Side-chain swaps in a nanobody against a bacterial EfeO-type cupredoxin-like protein

The target was a bacterial EfeO-type cupredoxin-like domain-containing protein, possibly a single domain of it.

Target sequence: MGKNGFIGMALLCLAFAFNAHGEEKAFRAVPDNDGVQQVDVVGGSYFFTPKHIVVKANLPVELKVRKEPGAVPHTIVLRAPDAGIDFAVELDKEPKTVKFTPTKVGRYQFFCDKKLPFLESHREKGMFGILEVVAQ

Starting nanobody, numbered sequentially along the chain: QVQLQESGGGLVQAGGSLRLSCAASGSTFRIIASGWYRQAPGKEREFVAGIFSEDLILYADSVKGRFTISRDNDTVYLQMNSLKPEDTAVYYCAAHVVDLDGGSEPQDYWGQGTQVTVSS

Modelled complex:
């Protein structure tokens, strides 16, 4: 059993543990045998991981979205219906699947839309990311 | 075009309880989230509790376990138990509201405030 391989994944012990680069690497989805681009997305206070997602146009995308444990509620929202991307989903600890097929090359912001009155919204606190749609 | 009015404030002995209410009125509206804030003399207004739904509630650490926020339709409540002199403040209701008669953008509204005084 590769118990050290799971916990000791090189990414865990790398210099990236601080995330001090000031630049977050994009997650580039790879279409599976059915052409589906699957991406795992985790939301927390006040972030999404990955913060930058790259997908190919005109192939289906499935985002598996969840939140880290905790009492603070979060959503994932992207409103770009002209590009085939239009969703608003409440995050739970258990993953939910968001499905769409983007039809237009571009960069689209996804974000948490939670806001208590007179406090900074979660989006204003930095809870957003970029869905980049590229040509096939 | 949305008005918020608090009630239920007053004078109470330390260890006592009060229940605040906040009624919303005005144009046709939908409340997305509500909150209670308080402002003691000489201090900044501070967050006390917030509610998105019955299952999505947040409290400031200083009141957790003693205060309970709830909502019934367009009325928001704050049950305050085990009150301390340091809870003395003007309490303000607030709401994040879509005004269905105006623009579609949500806006924030303050209530008028209600005084809570906890004597030792």
């Amino acid at each position: 059993m590769g118990k050290n391989g799971f916990i000791g994944m090189a990414l865990l012990c790398l210099a990236f543990a601080f995330n001090a680069h000031g630049e977050e690497k994009a997650f580039r989805a790879v279409p599976d045998n059915d052409g589906v681009q699957q991406v795992d997305v985790v939301g927390g206070s006040y972030f999404f991981t990955p913060k930058h997602i790259v997908v190919k146009a005109n192939l289906p995308v499935e985002l598996k979205v969840r939140k880290e444990p905790g009492a603070v509620p979060h959503t994932i929202v992207l409103r770009a219906p002209d590009a085939g991307i239009d969703f608003a989903v409440e995050l739970d600890k258990e993953p939910k699947t968001v499905k769409f097929t983007p039809t237009k090359v571009g960069r689209y912001q996804f974000f948490c839309d939670k806001k208590l009155p007179f406090l900074e919204s979660h989006r204003e606190k930095g809870m957003f990311g970029i869905l980049e749609v590229v040509a096939q | 075009q949305v008005q918020l009015q608090e009630s239920g404030g007053g004078l109470v002995q330390a260890g006592g309880s009060l229940r605040l209410s906040c009624a919303a009125s005005g144009s046709t509206f939908r409340i997305i989230a509500s909150g209670w804030y308080r402002q003691a003399p000489g201090k900044e207004r501070e967050f006390v509790a917030g509610i998105f739904s019955e299952d999505l509630i947040l409290y400031a650490d200083s009141v957790k376990g003693r205060f309970t926020i709830s909502r019934d339709n367009d009325t928001v409540y704050l049950q305050m138990n085990s009150l301390k002199p340091e809870d003395t403040a003007v309490y303000y209701c607030a709401a994040h509201v879509v005004d269905l008669d105006g623009g579609s953008e949500p806006q924030d509204y303050w209530g008028q405030g209600t005084q809570v005084t906890v004597s030792s």

All structures and effects described here were computed rather than measured, and real binding may differ.

The first step combined F52Y and L56R in CDR2, and predicted affinity fell relative to the starting design, which remained the parent. The binder's Phe52 had rested against target residues Pro73, Lys114, Lys115 and Leu116, and its Leu56 against Pro73. The variant could not be placed reliably on the target. A positive arginine near the target's lysines may have been unfavorable, as may the added tyrosine hydroxyl, but the two swaps could not be separated.

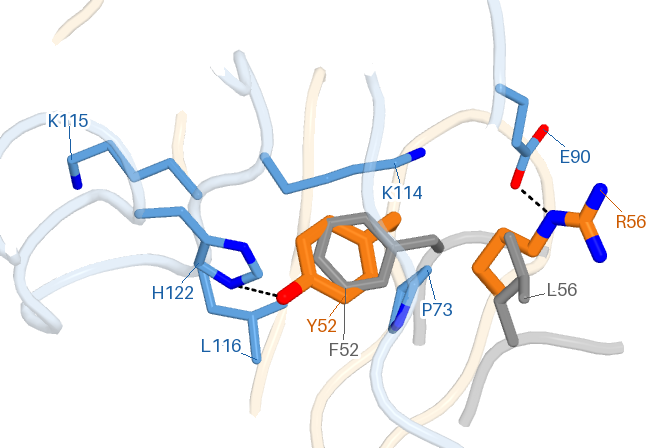
F52Y and L56R near target residues Pro73, Lys114, Lys115 and Leu116, with old side chains in gray, new ones in orange and target residues in blue. Throughout, dashed lines are the polar contacts of just the one model drawn; some don't hold up in repeat predictions, and the text doesn't count them.

A33L, in CDR1, was predicted to be severely damaging and was dropped. Ala33 had only grazed the target's Lys115, Leu116 and Pro117, and with leucine the model found no dependable binding position. The light contact probably concealed a tight space, with room for a methyl group but not a large branched side chain.

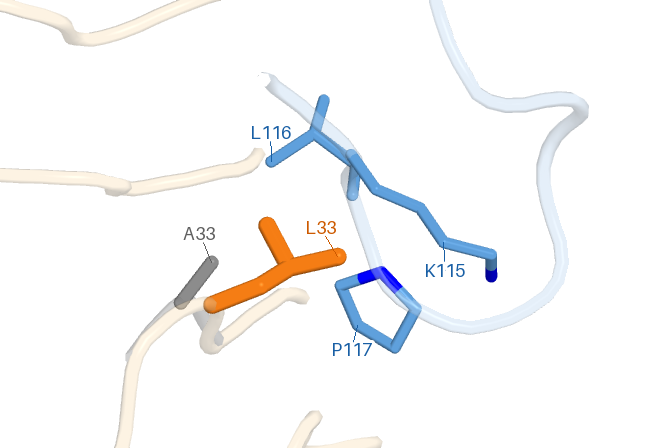
A33L laid onto the parent's pose, beside target residues Lys115, Leu116 and Pro117.

The CDR3 pair D108E and Y109F scored below the parent. The binder's Asp108 had formed a salt bridge with the target's Lys115, lain against Pro117 and Phe118, and hydrogen-bonded to the Phe118 backbone, whereas Tyr109 had merely brushed Phe118. The variant's placement was uncertain. Disturbance of the well-connected aspartate seemed the likelier cause, although this step did not isolate it.

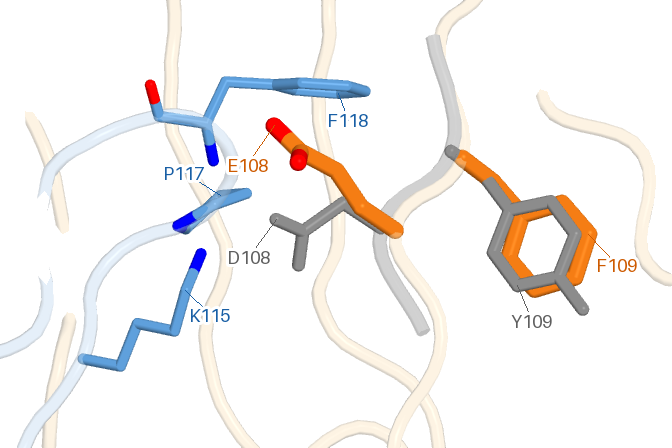
D108E and Y109F laid onto the parent's pose, with target residues Lys115, Pro117 and Phe118.

S34T in CDR1 and S53N in CDR2 were together predicted to be tolerated, with no clear gain, so the parent was kept. The binder's Thr34 skimmed the target's Leu116 and Pro117 just as serine had. Asn53 came into faint contact with the target's Glu90, where Ser53 had had no consistent partner. Both side chains stayed small and polar, and neither added a substantial interaction.

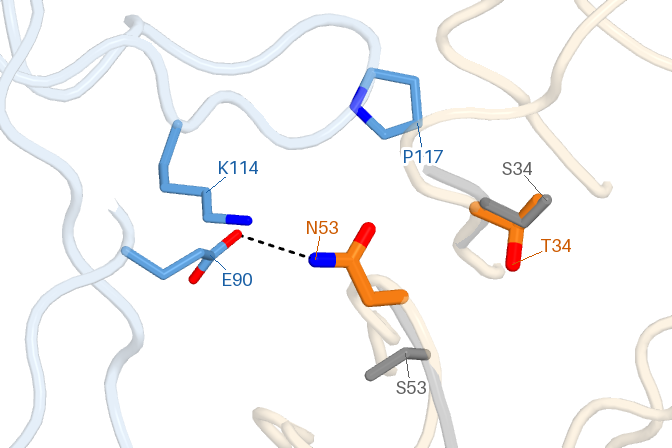
S34T and S53N with target residues Glu90, Lys114 and Pro117.

With A33S and the CDR2 swap I57F, predicted affinity rose, and this variant became the parent. Unlike alanine, the binder's Ser33 hydrogen-bonded to the backbone of the target's Lys115 and sat firmly against Leu116. Phe57 lightly touched the target's Ala71, whereas Ile57 had made no lasting contact. Serine plausibly supplied a polar group while remaining small enough to fit, but either swap could have contributed.

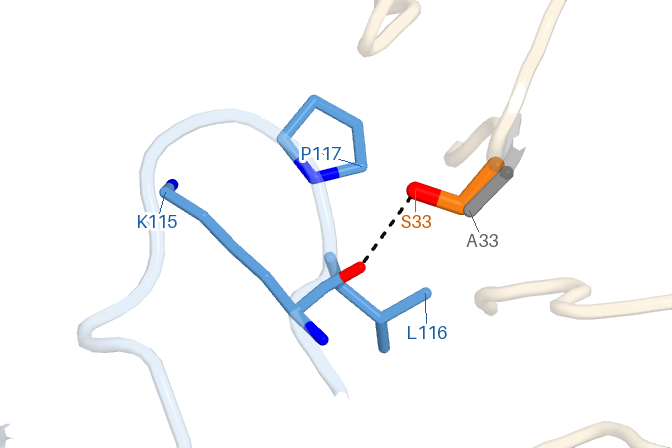
A33S beside target residues Lys115, Leu116 and Pro117.

D108E, made alone on the new parent, was predicted to bind far more weakly and was discarded. The model no longer settled on a complex, so the aspartate's links to the target's Lys115, Pro117 and Phe118 had no identifiable replacement. Glutamate keeps the negative charge but is one methylene longer. The result suggested that the carboxylate had to lie at a particular distance to reach both the lysine and the Phe118 backbone.

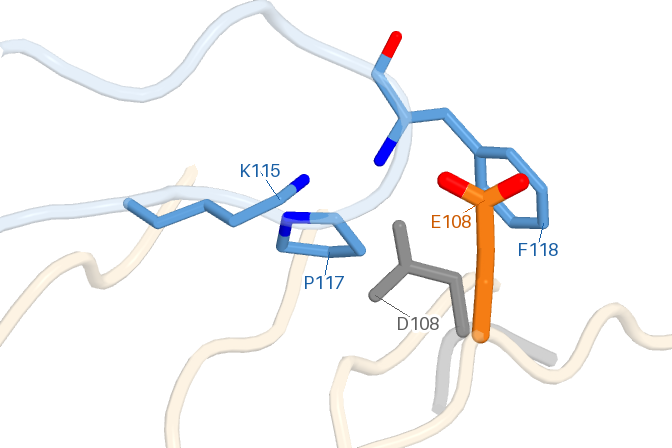
D108E laid onto the parent's pose, with target residues Lys115, Pro117 and Phe118.

Pairing S34T with G102D in CDR3 left predicted affinity essentially unchanged, and neither was retained. Threonine again preserved the binder's marginal contact with the target's Leu116 and Pro117. Binder position 102 had no stable contact as either glycine or aspartate, so the added charge apparently found no partner.

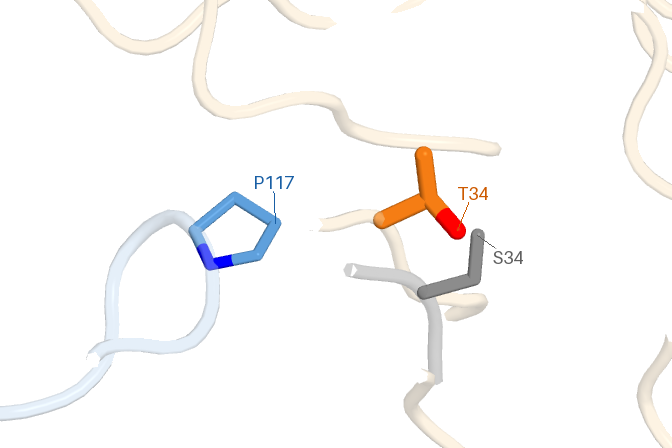
S34T beside target residue Pro117.

L58M, in CDR2, scored level with the parent and was not adopted. In this background the binder's Leu58 leaned on the target's Leu116, and methionine did the same. The two side chains are similar in size and both hydrophobic, which suggested that this contact did not depend on leucine's branched shape.

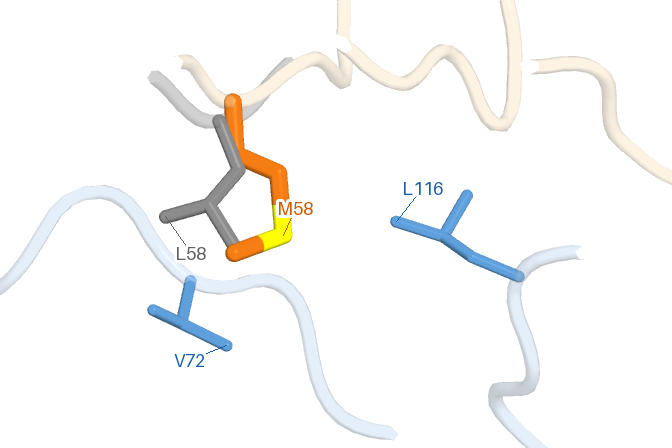
L58M with target residues Val72 and Leu116.

The predicted effect of S33N with L56I was negative, and the parent stood. The binder's Asn33 kept the hydrogen bond to the target's Lys115 backbone and the contact with Leu116, while Ile56 met Pro73 as leucine had. The contacts therefore did not explain the decline. A larger residue at position 33 may have strained the fit, but isoleucine could also have been responsible.

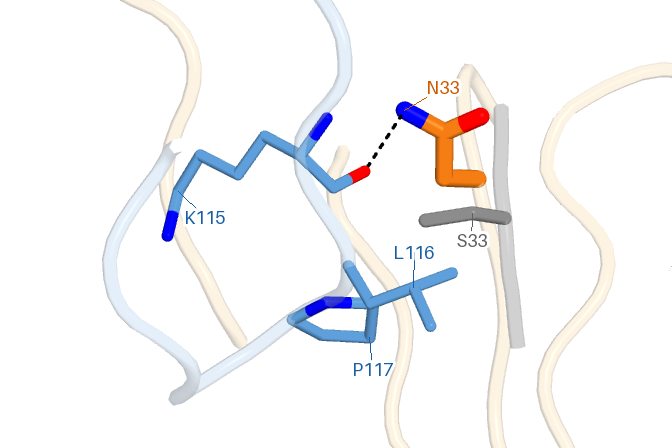
S33N beside target residues Lys115, Leu116 and Pro117.

G50M, in CDR2, scored far below the parent and was set aside. The binder's Gly50 had lain just within reach of the target's Leu116, and the methionine variant gave no trustworthy complex. The absence of a side chain at this position probably left the space that Leu116 needed to settle against the binder.

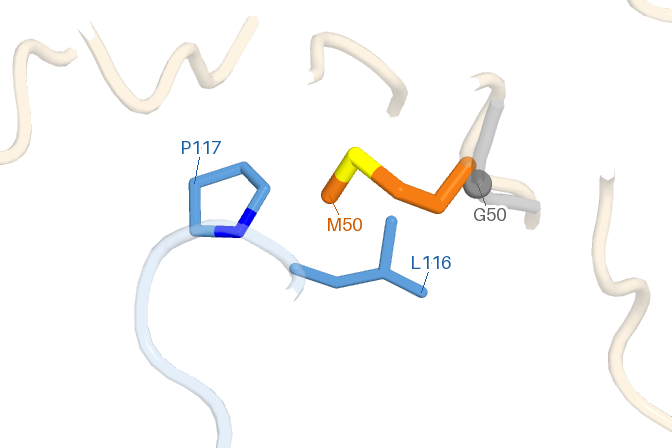
G50M laid onto the parent's pose, near target residues Leu116 and Pro117.

L56S was predicted to be strongly advantageous and gave the next parent. The binder's Ser56 kept leucine's contact with the target's Pro73 and added a hydrogen bond to Lys114, although Ser33 lost its close packing against Leu116. A large hydrophobic group was thus unnecessary here. The site, near the target's charged Lys114 and Glu90, appeared better suited to a polar, oxygen-bearing side chain.

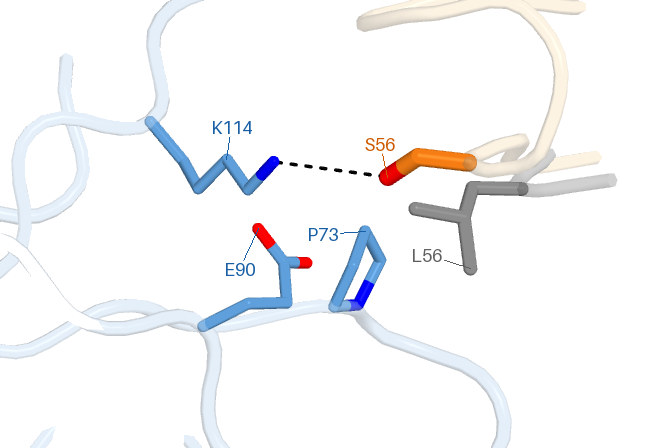
L56S with target residues Pro73, Glu90 and Lys114.

Predicted affinity fell when I32D in CDR1 was combined with the reversion F57I, and both were rejected. The binder's Asp32 formed a salt bridge with the target's Lys114, where isoleucine had made no regular contact, and Ser33 regained its packing on Leu116. However, Ser56 lost its hydrogen bond to Lys114, and Ile57 lacked phenylalanine's light contacts with the target's Ala71 and Pro73. The aspartate may have drawn the lysine away from Ser56, or the missing ring may have mattered more. In either case, a new salt bridge did not ensure a better prediction.

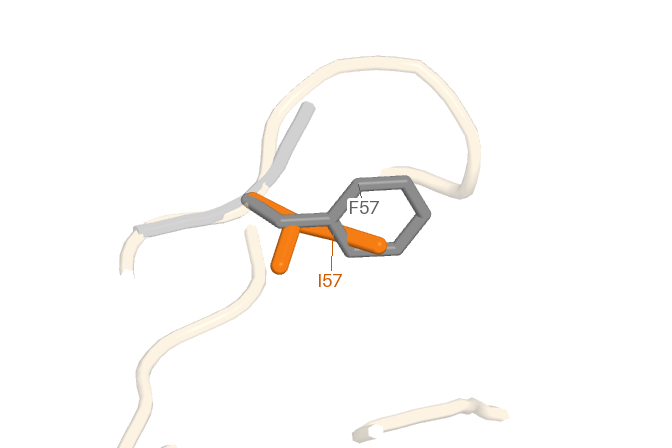
F57I, with the old binder laid onto the new pose and no target residue close enough to be drawn.

S34L on its own was predicted to bind more weakly, leaving the parent unchanged. The binder's Leu34 made the same glancing contact with the target's Leu116 and Pro117 as serine. Elsewhere, Ser33 again pressed against Leu116 and the bond from Ser56 to Lys114 disappeared. The extra bulk may have shifted neighboring residues in this background, although the local contacts offered no direct explanation.

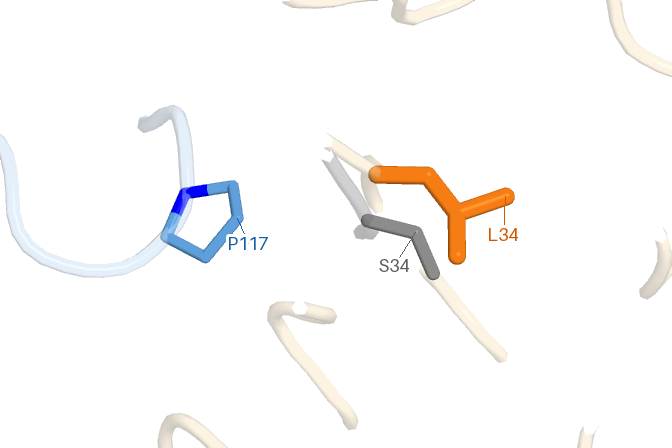
S34L beside target residue Pro117.

F52W was predicted to bind more tightly and was carried forward. The binder's Trp52 retained phenylalanine's contacts with the target's Pro73, Lys114, Lys115 and Leu116, extended to His122, and hydrogen-bonded to the Lys115 backbone. The indole's broader surface and NH donor probably both helped. In addition, Ser33 packed against Leu116, and the binder's Phe57 closed onto the target's Ala71 and formed a backbone-to-backbone hydrogen bond with it. The Ser56 bond to Lys114 was lost here too, so that bond was not required for a favorable prediction.

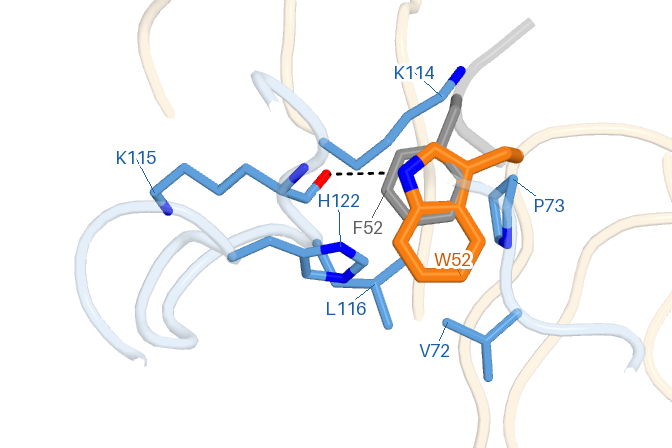
F52W among target residues Val72, Pro73, Lys114, Lys115, Leu116 and His122.

For S33Y the predicted effect was strongly negative, and serine was kept. The binder's Ser33 had bonded to the target's Lys115 backbone and rested on Leu116, but the tyrosine variant had no well-defined position on the target. Tyrosine also carries a hydroxyl, though at the end of a bulky ring. Together with the leucine and asparagine variants, this pointed to a size limit at position 33.

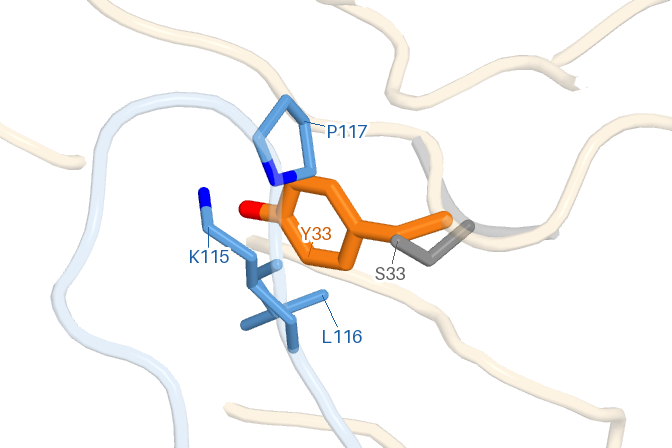
S33Y laid onto the parent's pose, beside target residues Lys115, Leu116 and Pro117.

S34L combined with S56E scored above the parent and replaced it. The binder's Leu34 still only grazed the target's Leu116 and Pro117. Glu56 kept serine's contact with Pro73 but lay near the target's Glu90, a pairing of like charges that would normally be unfavorable. The contacts did not account for the gain. General attraction to the target's lysines was one possibility, but Glu56 could not be given the credit, because S34L had been tested alone only before Trp52 was present.

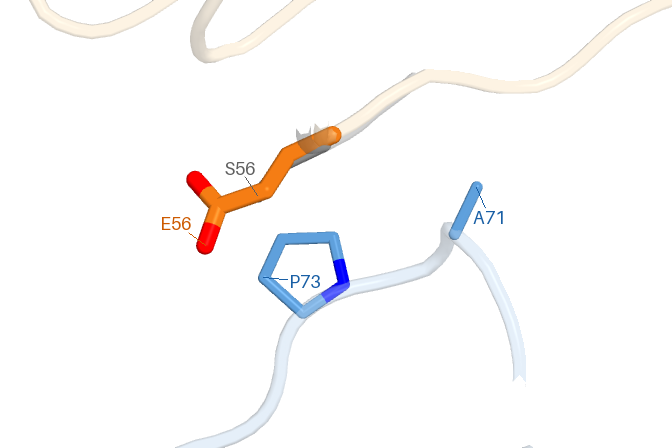
S56E with target residues Ala71 and Pro73.

This variant was the best design overall. It carried A33S, S34L, F52W, L56E and I57F, had a confidently modelled interface, and was predicted to bind far more tightly than the starting nanobody.

Final sequence: QVQLQESGGGLVQAGGSLRLSCAASGSTFRIISLGWYRQAPGKEREFVAGIWSEDEFLYADSVKGRFTISRDNDTVYLQMNSLKPEDTAVYYCAAHVVDLDGGSEPQDYWGQGTQVTVSS

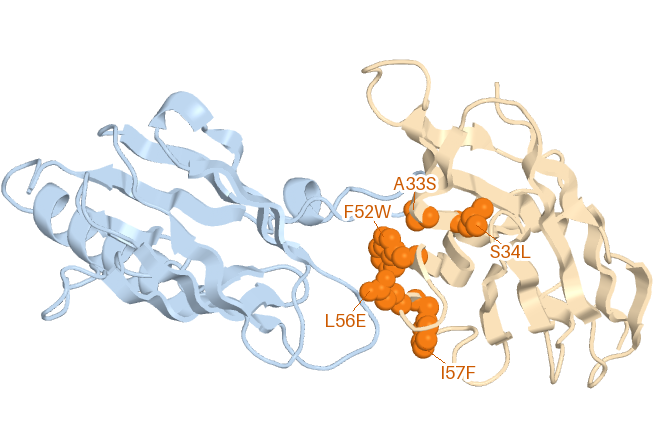
The final complex, with the target in pale blue, the binder in pale orange and the side chains that differ from the start as orange spheres.

Overall, the predictions favored a binder that wrapped the target loop from Lys114 to Leu119 with aromatic and hydrophobic side chains while hydrogen-bonding to its backbone. The binder's Tyr37 bonded to the Pro117 backbone and touched Leu119, and its Phe47 covered Leu116 and Leu119. Binder residues Ala94, His96 and Trp110 together lined the target's Lys115, Pro117 and Phe118. These five binder positions were never varied, so their importance was inferred from contacts alone.

Among the varied binder positions, the predictions favored the short acidic side chain of aspartate at 108, tryptophan at 52, a small residue such as serine at 33, and glycine at 50. Along the target's Ala71 to Pro73 loop, they favored polar serine or glutamate at 56 and accepted leucine or methionine at 58. Phenylalanine at 57 accompanied the better designs but was never isolated, and the value of leucine at 34 remained unclear. The clearest changes to avoid were added bulk at 33 or 50 and a longer acid at 108. Variants with Arg56 or Asp32 also scored lower, although each included a second swap.